User: The target is a cupin domain-containing protein: MKHVVVKSAQAQPREYMGVRFELLATGSRSMVTKMLFETKNKVPVHRHPNEQSSYVISGRYQLKVDGQTYELAAGDSYSVQADTDHAIDVSEAGQTIDVFAPPREDFR
The starting design is a 65-residue minibinder: GMSPEERRLYREYRRGLPAISRLYRDLTEEEKERVHELLLIGSQGDMAARVRATREIMEMIRASR
Where do they meet?

Model: Mostly on target loops. The binder's first helix touches the target's Glu15 to Gly18 stretch, Arg47, Pro49 and Asp83. Its second helix covers target Lys42, Pro44 and Val45, and its third reaches target Asp85. All structures and effects on binding here are computed predictions, not measurements.

User: Each trial mutates the baseline, the best binder so far. What does serine 21 to glycine do?

Model: The predicted effect is strongly negative. In the first helix, Ser21 rests against target Tyr16 and Met17 and hydrogen-bonds to the Met17 backbone. Glycine makes a backbone hydrogen bond there but loses the packing, and its flexibility may weaken the helix.

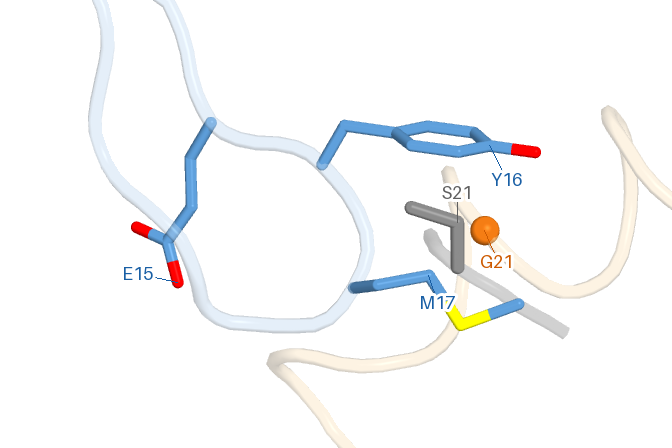
Serine 21 to glycine near target Glu15, Tyr16 and Met17, with the old side chain gray, the new orange and the target blue. Only one of the repeated predictions is pictured each time, with dashes for its possible hydrogen bonds; the description keeps to bonds found in a majority of the models.

User: And arginine 25 to proline?

Model: This has a large negative predicted effect. Arg25 forms a salt bridge with target Glu15, and with proline the binder cannot be reliably placed. Losing the charge and distorting the helix are both plausible causes.

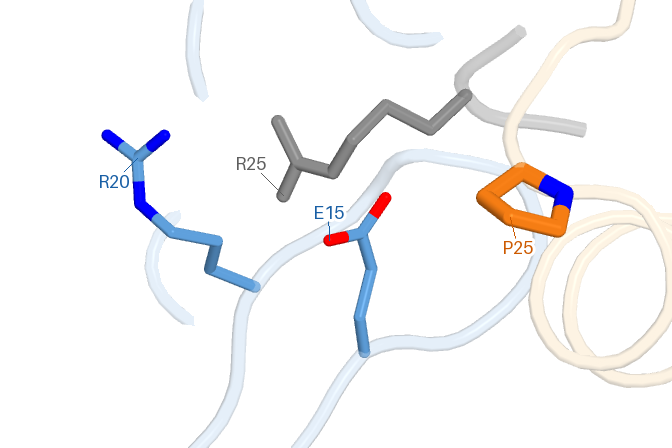
Arginine 25 to proline, overlaid on the baseline pose near target Glu15 and Arg20.

User: What about tyrosine 24 to phenylalanine with leucine 39 to isoleucine?

Model: Together, their predicted effect is strongly negative. Tyr24 lies against target Met17 and Gly18, and Leu39 against target Pro44. Although both mutations look conservative, the variant's position is uncertain, and neither can be blamed alone.

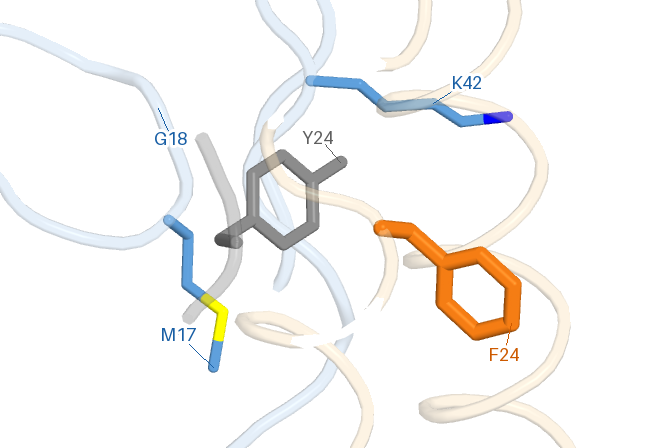
Tyrosine 24 to phenylalanine, overlaid on the baseline pose near target Met17, Gly18 and Lys42.

User: How does arginine 50 to histidine fare, in the third helix?

Model: The predicted effect is negative. Arg50 sits near the like-charged target Arg47 but makes a salt bridge with target Asp85. Histidine only hydrogen-bonds to Asp85, so in this setting the lost bridge may outweigh the relief from repulsion.

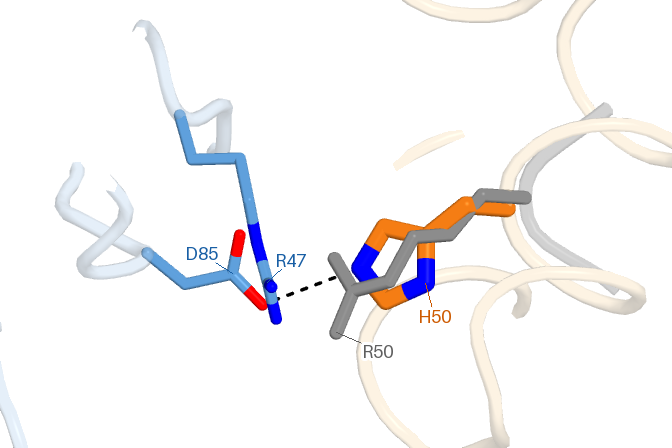
Arginine 50 to histidine beside target Arg47 and Asp85.

User: What happens with arginine 14 to methionine?

Model: Its predicted effect is positive, and Met14 joins the baseline. Arg14, in the first helix, touches target Pro49, whereas methionine contacts both His48 and Pro49. Binder Pro18 also meets target Asp106. An uncharged, hydrophobic chain probably suits these two rings better.

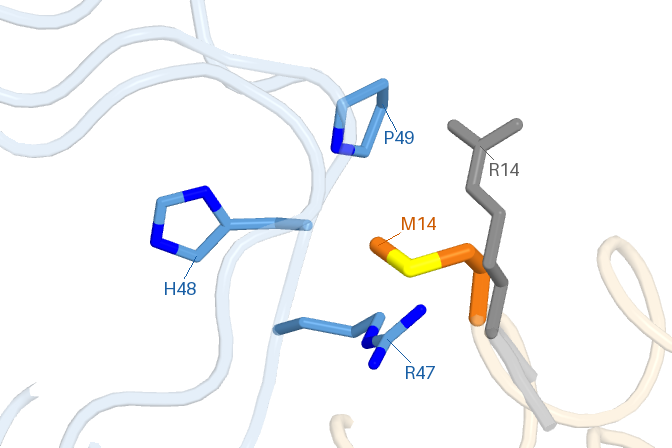
Arginine 14 to methionine beside target Arg47, His48 and Pro49.

User: And serine 21 to asparagine?

Model: The predicted effect is about neutral, so Ser21 stays. Asparagine hydrogen-bonds to the target backbone at Glu15 as well as Met17 and still touches Tyr16, but stops packing against Met17. The gain and loss may cancel.

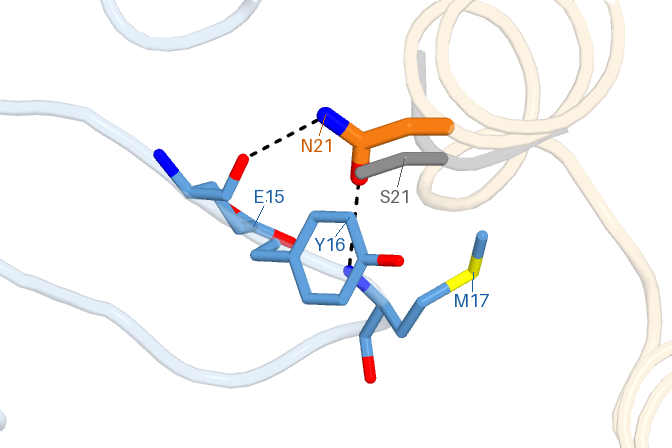
Serine 21 to asparagine beside target Glu15, Tyr16 and Met17.

User: What does tyrosine 13 to tryptophan do?

Model: It has a strongly negative predicted effect. Tyr13 lies against target Arg47 and hydrogen-bonds to its backbone. Tryptophan, bulkier and without the hydroxyl, only grazes that residue.

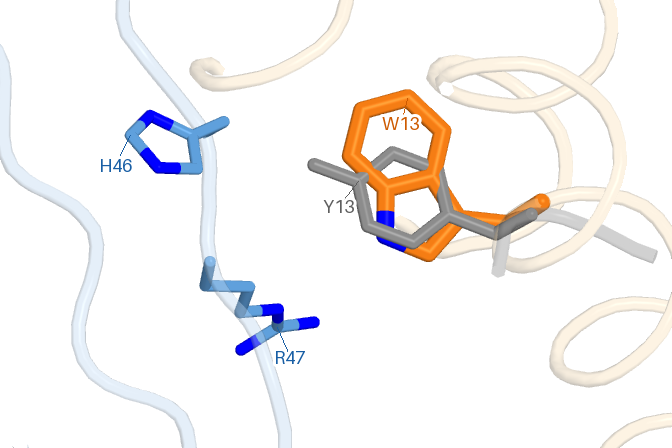
Tyrosine 13 to tryptophan beside target His46 and Arg47.

User: And tyrosine 13 to histidine?

Model: Here too the predicted effect is strongly negative. Histidine finds no consistent target contact, and binder Met14 shifts from target His48 and Pro49 to Arg47. Both replacements suggest that tyrosine's particular reach and hydroxyl matter.

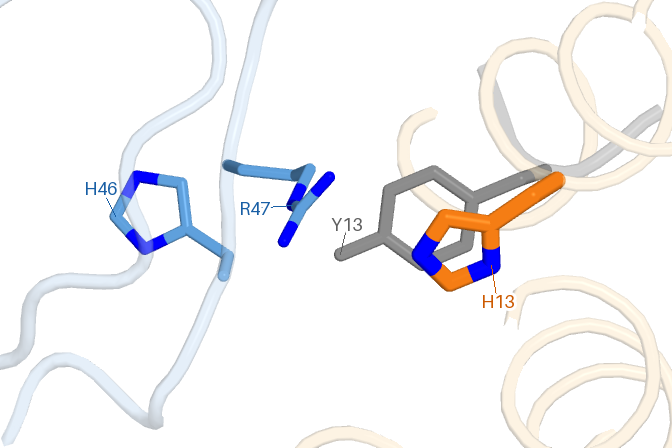
Tyrosine 13 to histidine beside target His46 and Arg47.

User: What does arginine 50 to histidine do on the current baseline?

Model: This time the predicted effect is positive, and His50 is carried forward. It replaces the salt bridge and repulsion with packing and hydrogen bonds to both target Arg47 and Asp85. Binder Tyr10 gains a hydrogen bond to the target's His48 backbone, while binder Leu40 eases off target Val45. Only Met14 distinguishes this from the earlier histidine variant, so the mutation's value appears to depend on it.

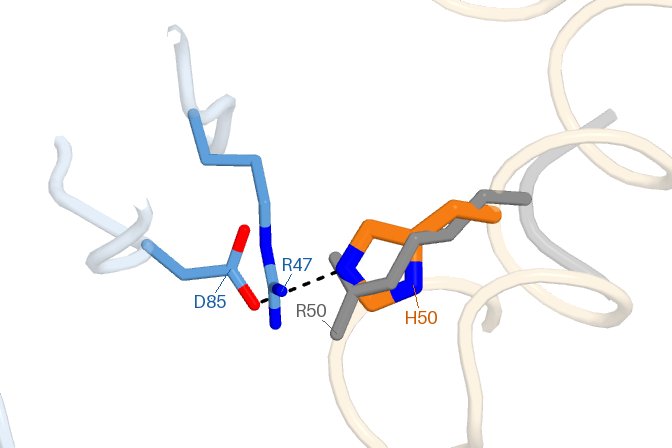
Arginine 50 to histidine beside target Arg47 and Asp85.

User: And serine 21 to asparagine, with His50 present?

Model: Now the predicted effect is strongly negative. Asparagine makes the same local exchange as before, but binder His50 stops packing against target Arg47, which binder Met47 now touches. That distant shift may contribute, though it hardly explains so large a drop.

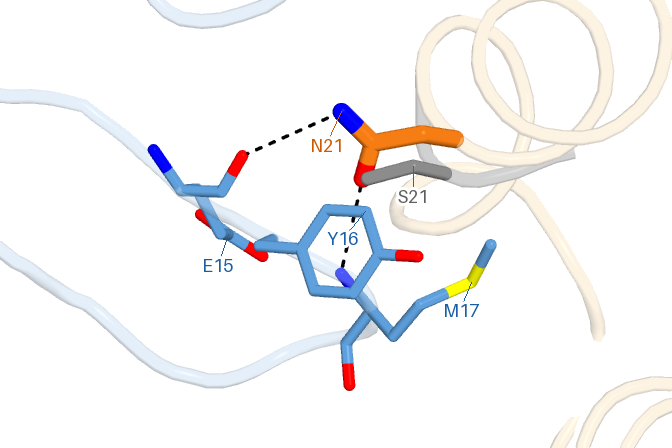
Serine 21 to asparagine beside target Glu15, Tyr16 and Met17.

User: What about serine 21 to alanine with tyrosine 24 to glutamate?

Model: The pair has a large negative predicted effect, and no dependable binding arrangement emerges. Both original residues contact target Met17. Removing serine's hydroxyl and swapping an aromatic ring for a charge could each disrupt that patch.

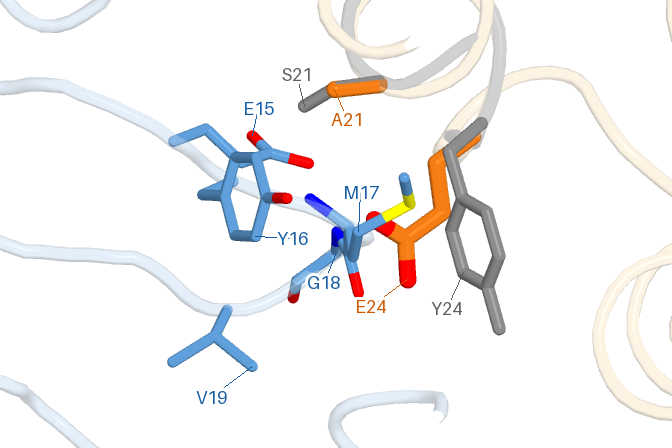
Serine 21 to alanine and tyrosine 24 to glutamate, overlaid on the baseline pose near target Glu15 through Val19.

User: How does isoleucine 20 to leucine fare?

Model: Its predicted effect is strongly negative. Either residue touches target Met17, and binder Leu40 even regains target Val45, so the contacts do not explain the result.

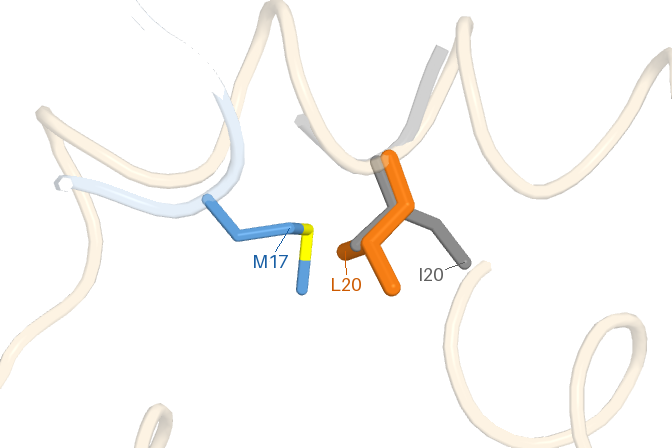
Isoleucine 20 to leucine beside target Met17.

User: And leucine 40 to aspartate, in the second helix?

Model: The prediction is essentially unchanged, and Leu40 stays. Both side chains only brush target Val45, which may be why a charge is tolerated.

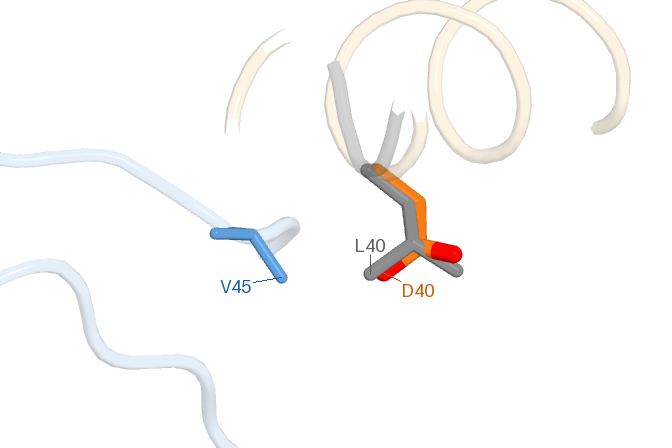
Leucine 40 to aspartate beside target Val45.

User: What happens with methionine 14 to lysine?

Model: A strongly negative predicted effect follows. Lysine keeps target Pro49 but loses His48. The hydrogen bonds from binder Tyr10 to target His48 and binder His50 to target Arg47 also go, as does binder Arg25's salt bridge. As with arginine, positive charge seems unwelcome here.

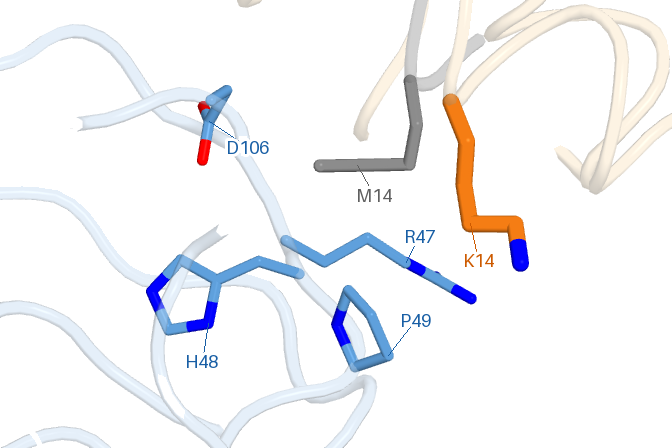
Methionine 14 to lysine beside target Arg47, His48, Pro49 and Asp106.

User: And the binder's leucine 17 to tyrosine?

Model: The predicted effect is negative, and large. Leucine lightly touches target Tyr16, Met17, His46 and Arg47. Tyrosine presses against the first three, but binder His50 loses its hold on target Arg47. The larger ring may gain local contact by disturbing the fit elsewhere.

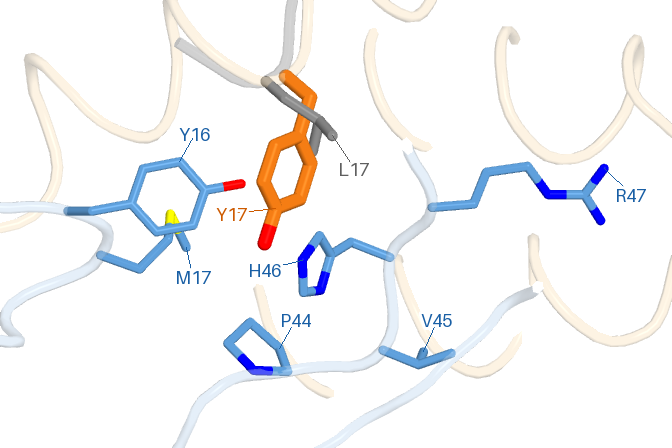
Leucine 17 to tyrosine among target Tyr16, Met17, His46 and Arg47.

User: What about histidine 50 to tyrosine?

Model: That has a negative predicted effect. Tyrosine still lies against target Arg47 and Asp85 but hydrogen-bonds only to Asp85. The compact histidine ring seems better placed to bond with both.

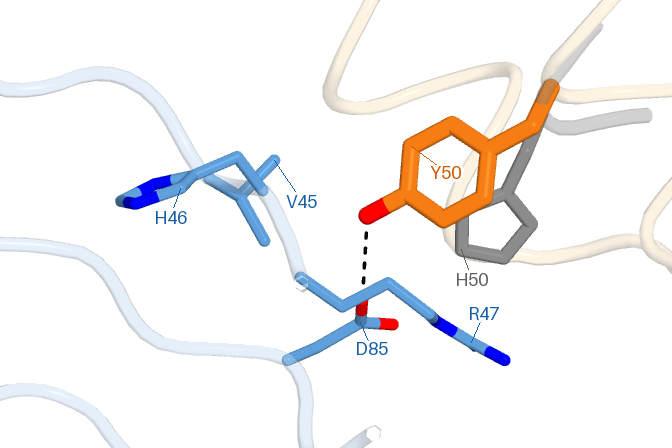
Histidine 50 to tyrosine beside target Val45, His46, Arg47 and Asp85.

User: And serine 21 to threonine with leucine 40 to phenylalanine?

Model: Their joint predicted effect is strongly negative. Threonine keeps target Tyr16 but loses both contacts with Met17, while phenylalanine, like leucine, scarcely reaches target Val45. Binder Arg25 loses its salt bridge, and binder His50 lets go of target Arg47. The trial cannot separate the two mutations.

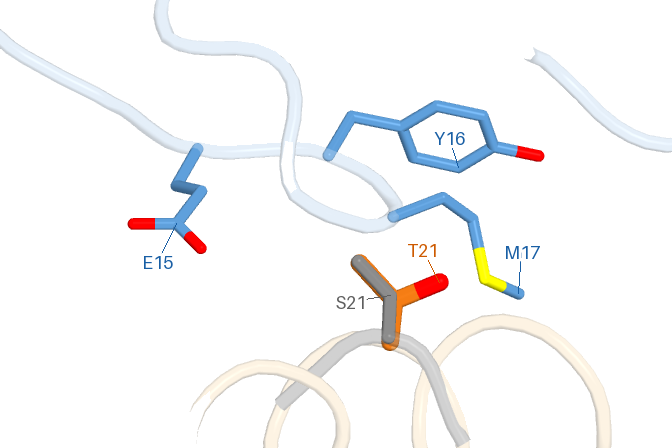
Serine 21 to threonine beside target Glu15, Tyr16 and Met17.

User: What about proline 18 to glutamate with serine 21 to asparagine?

Model: The predicted effect is positive, and both enter the baseline. Glu18 touches target Asp106 as proline does, despite the like charges. Asn21 again trades packing against target Met17 for an added hydrogen bond to the Glu15 backbone. Removing proline may let the helix present asparagine better, but Glu18 is never tried alone, so the credit belongs to the pair.

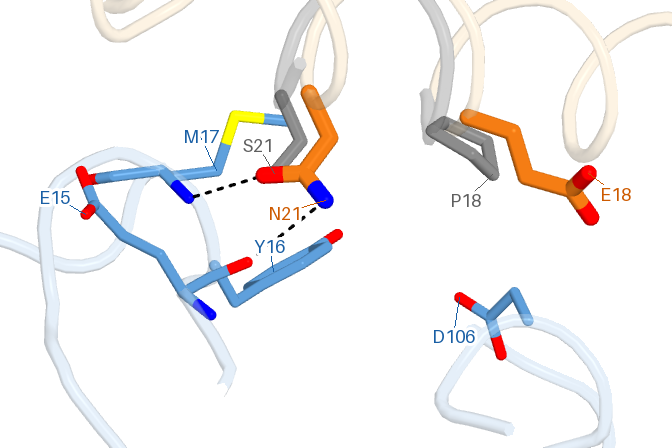
Proline 18 to glutamate and serine 21 to asparagine near target Glu15, Tyr16, Met17 and Asp106.

User: And methionine 14 to leucine?

Model: The predicted effect is roughly neutral, so Met14 remains. Leucine keeps target Pro49 but loses His48, and binder Tyr10 slips off Pro49. This suggests that hydrophobic character matters more here than reaching His48.

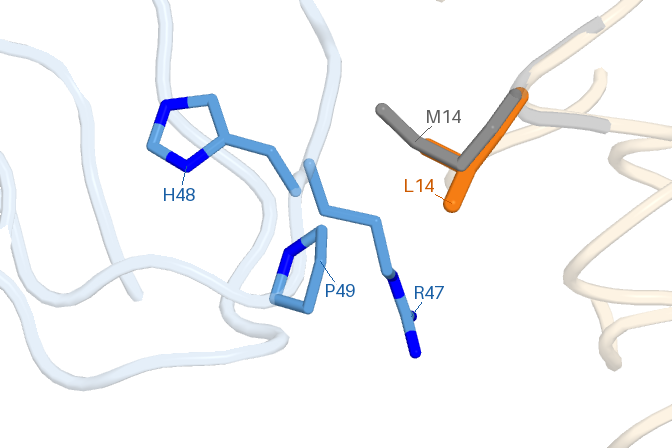
Methionine 14 to leucine beside target Arg47, His48 and Pro49.

User: Which design is best overall?

Model: The one carrying Met14, Glu18, Asn21 and His50, which has a confidently modelled interface and is predicted to be far better than the start: GMSPEERRLYREYMRGLEAINRLYRDLTEEEKERVHELLLIGSQGDMAAHVRATREIMEMIRASR

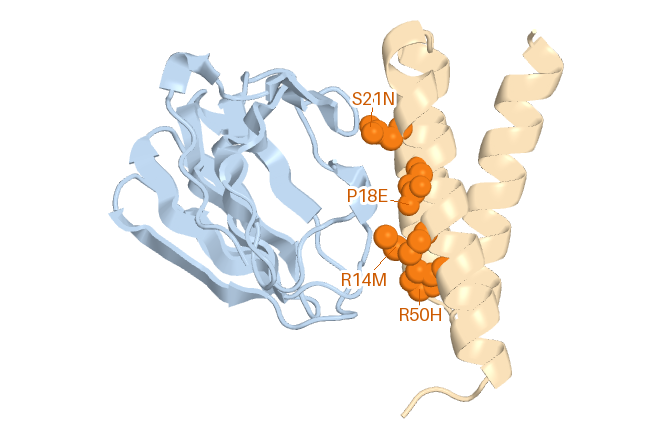
The final complex, with the target pale blue, the binder pale orange and the mutated side chains as orange spheres.

User: What does this target want from a binder?

Model: The predictions favor hydrogen bonds to its exposed backbone, supported by close packing. Along target Arg47 to Pro49, that means binder Tyr10, Tyr13 and a hydrophobic residue at 14, methionine or leucine. With Met14 present, histidine is favored at binder position 50, linking target Arg47 and Asp85.

Along target Glu15 to Gly18, they favor binder Ile20 and Tyr24 for packing, Arg25 for the salt bridge, and a small hydrogen-bonding residue at 21: serine, or asparagine paired with Glu18. Binder His36, Leu39 and Ser43 cover target Lys42, Pro44 and Val45, though none is tested alone, and binder position 40 tolerates aspartate.

In the binder, the predictions argue against positive charge at 14, tryptophan or histidine at 13, tyrosine at 17 or 50, leucine at 20, glycine at 21 and proline at 25. Choices at 21 and 50 depend on the surrounding sequence, so they deserve another look whenever the baseline changes.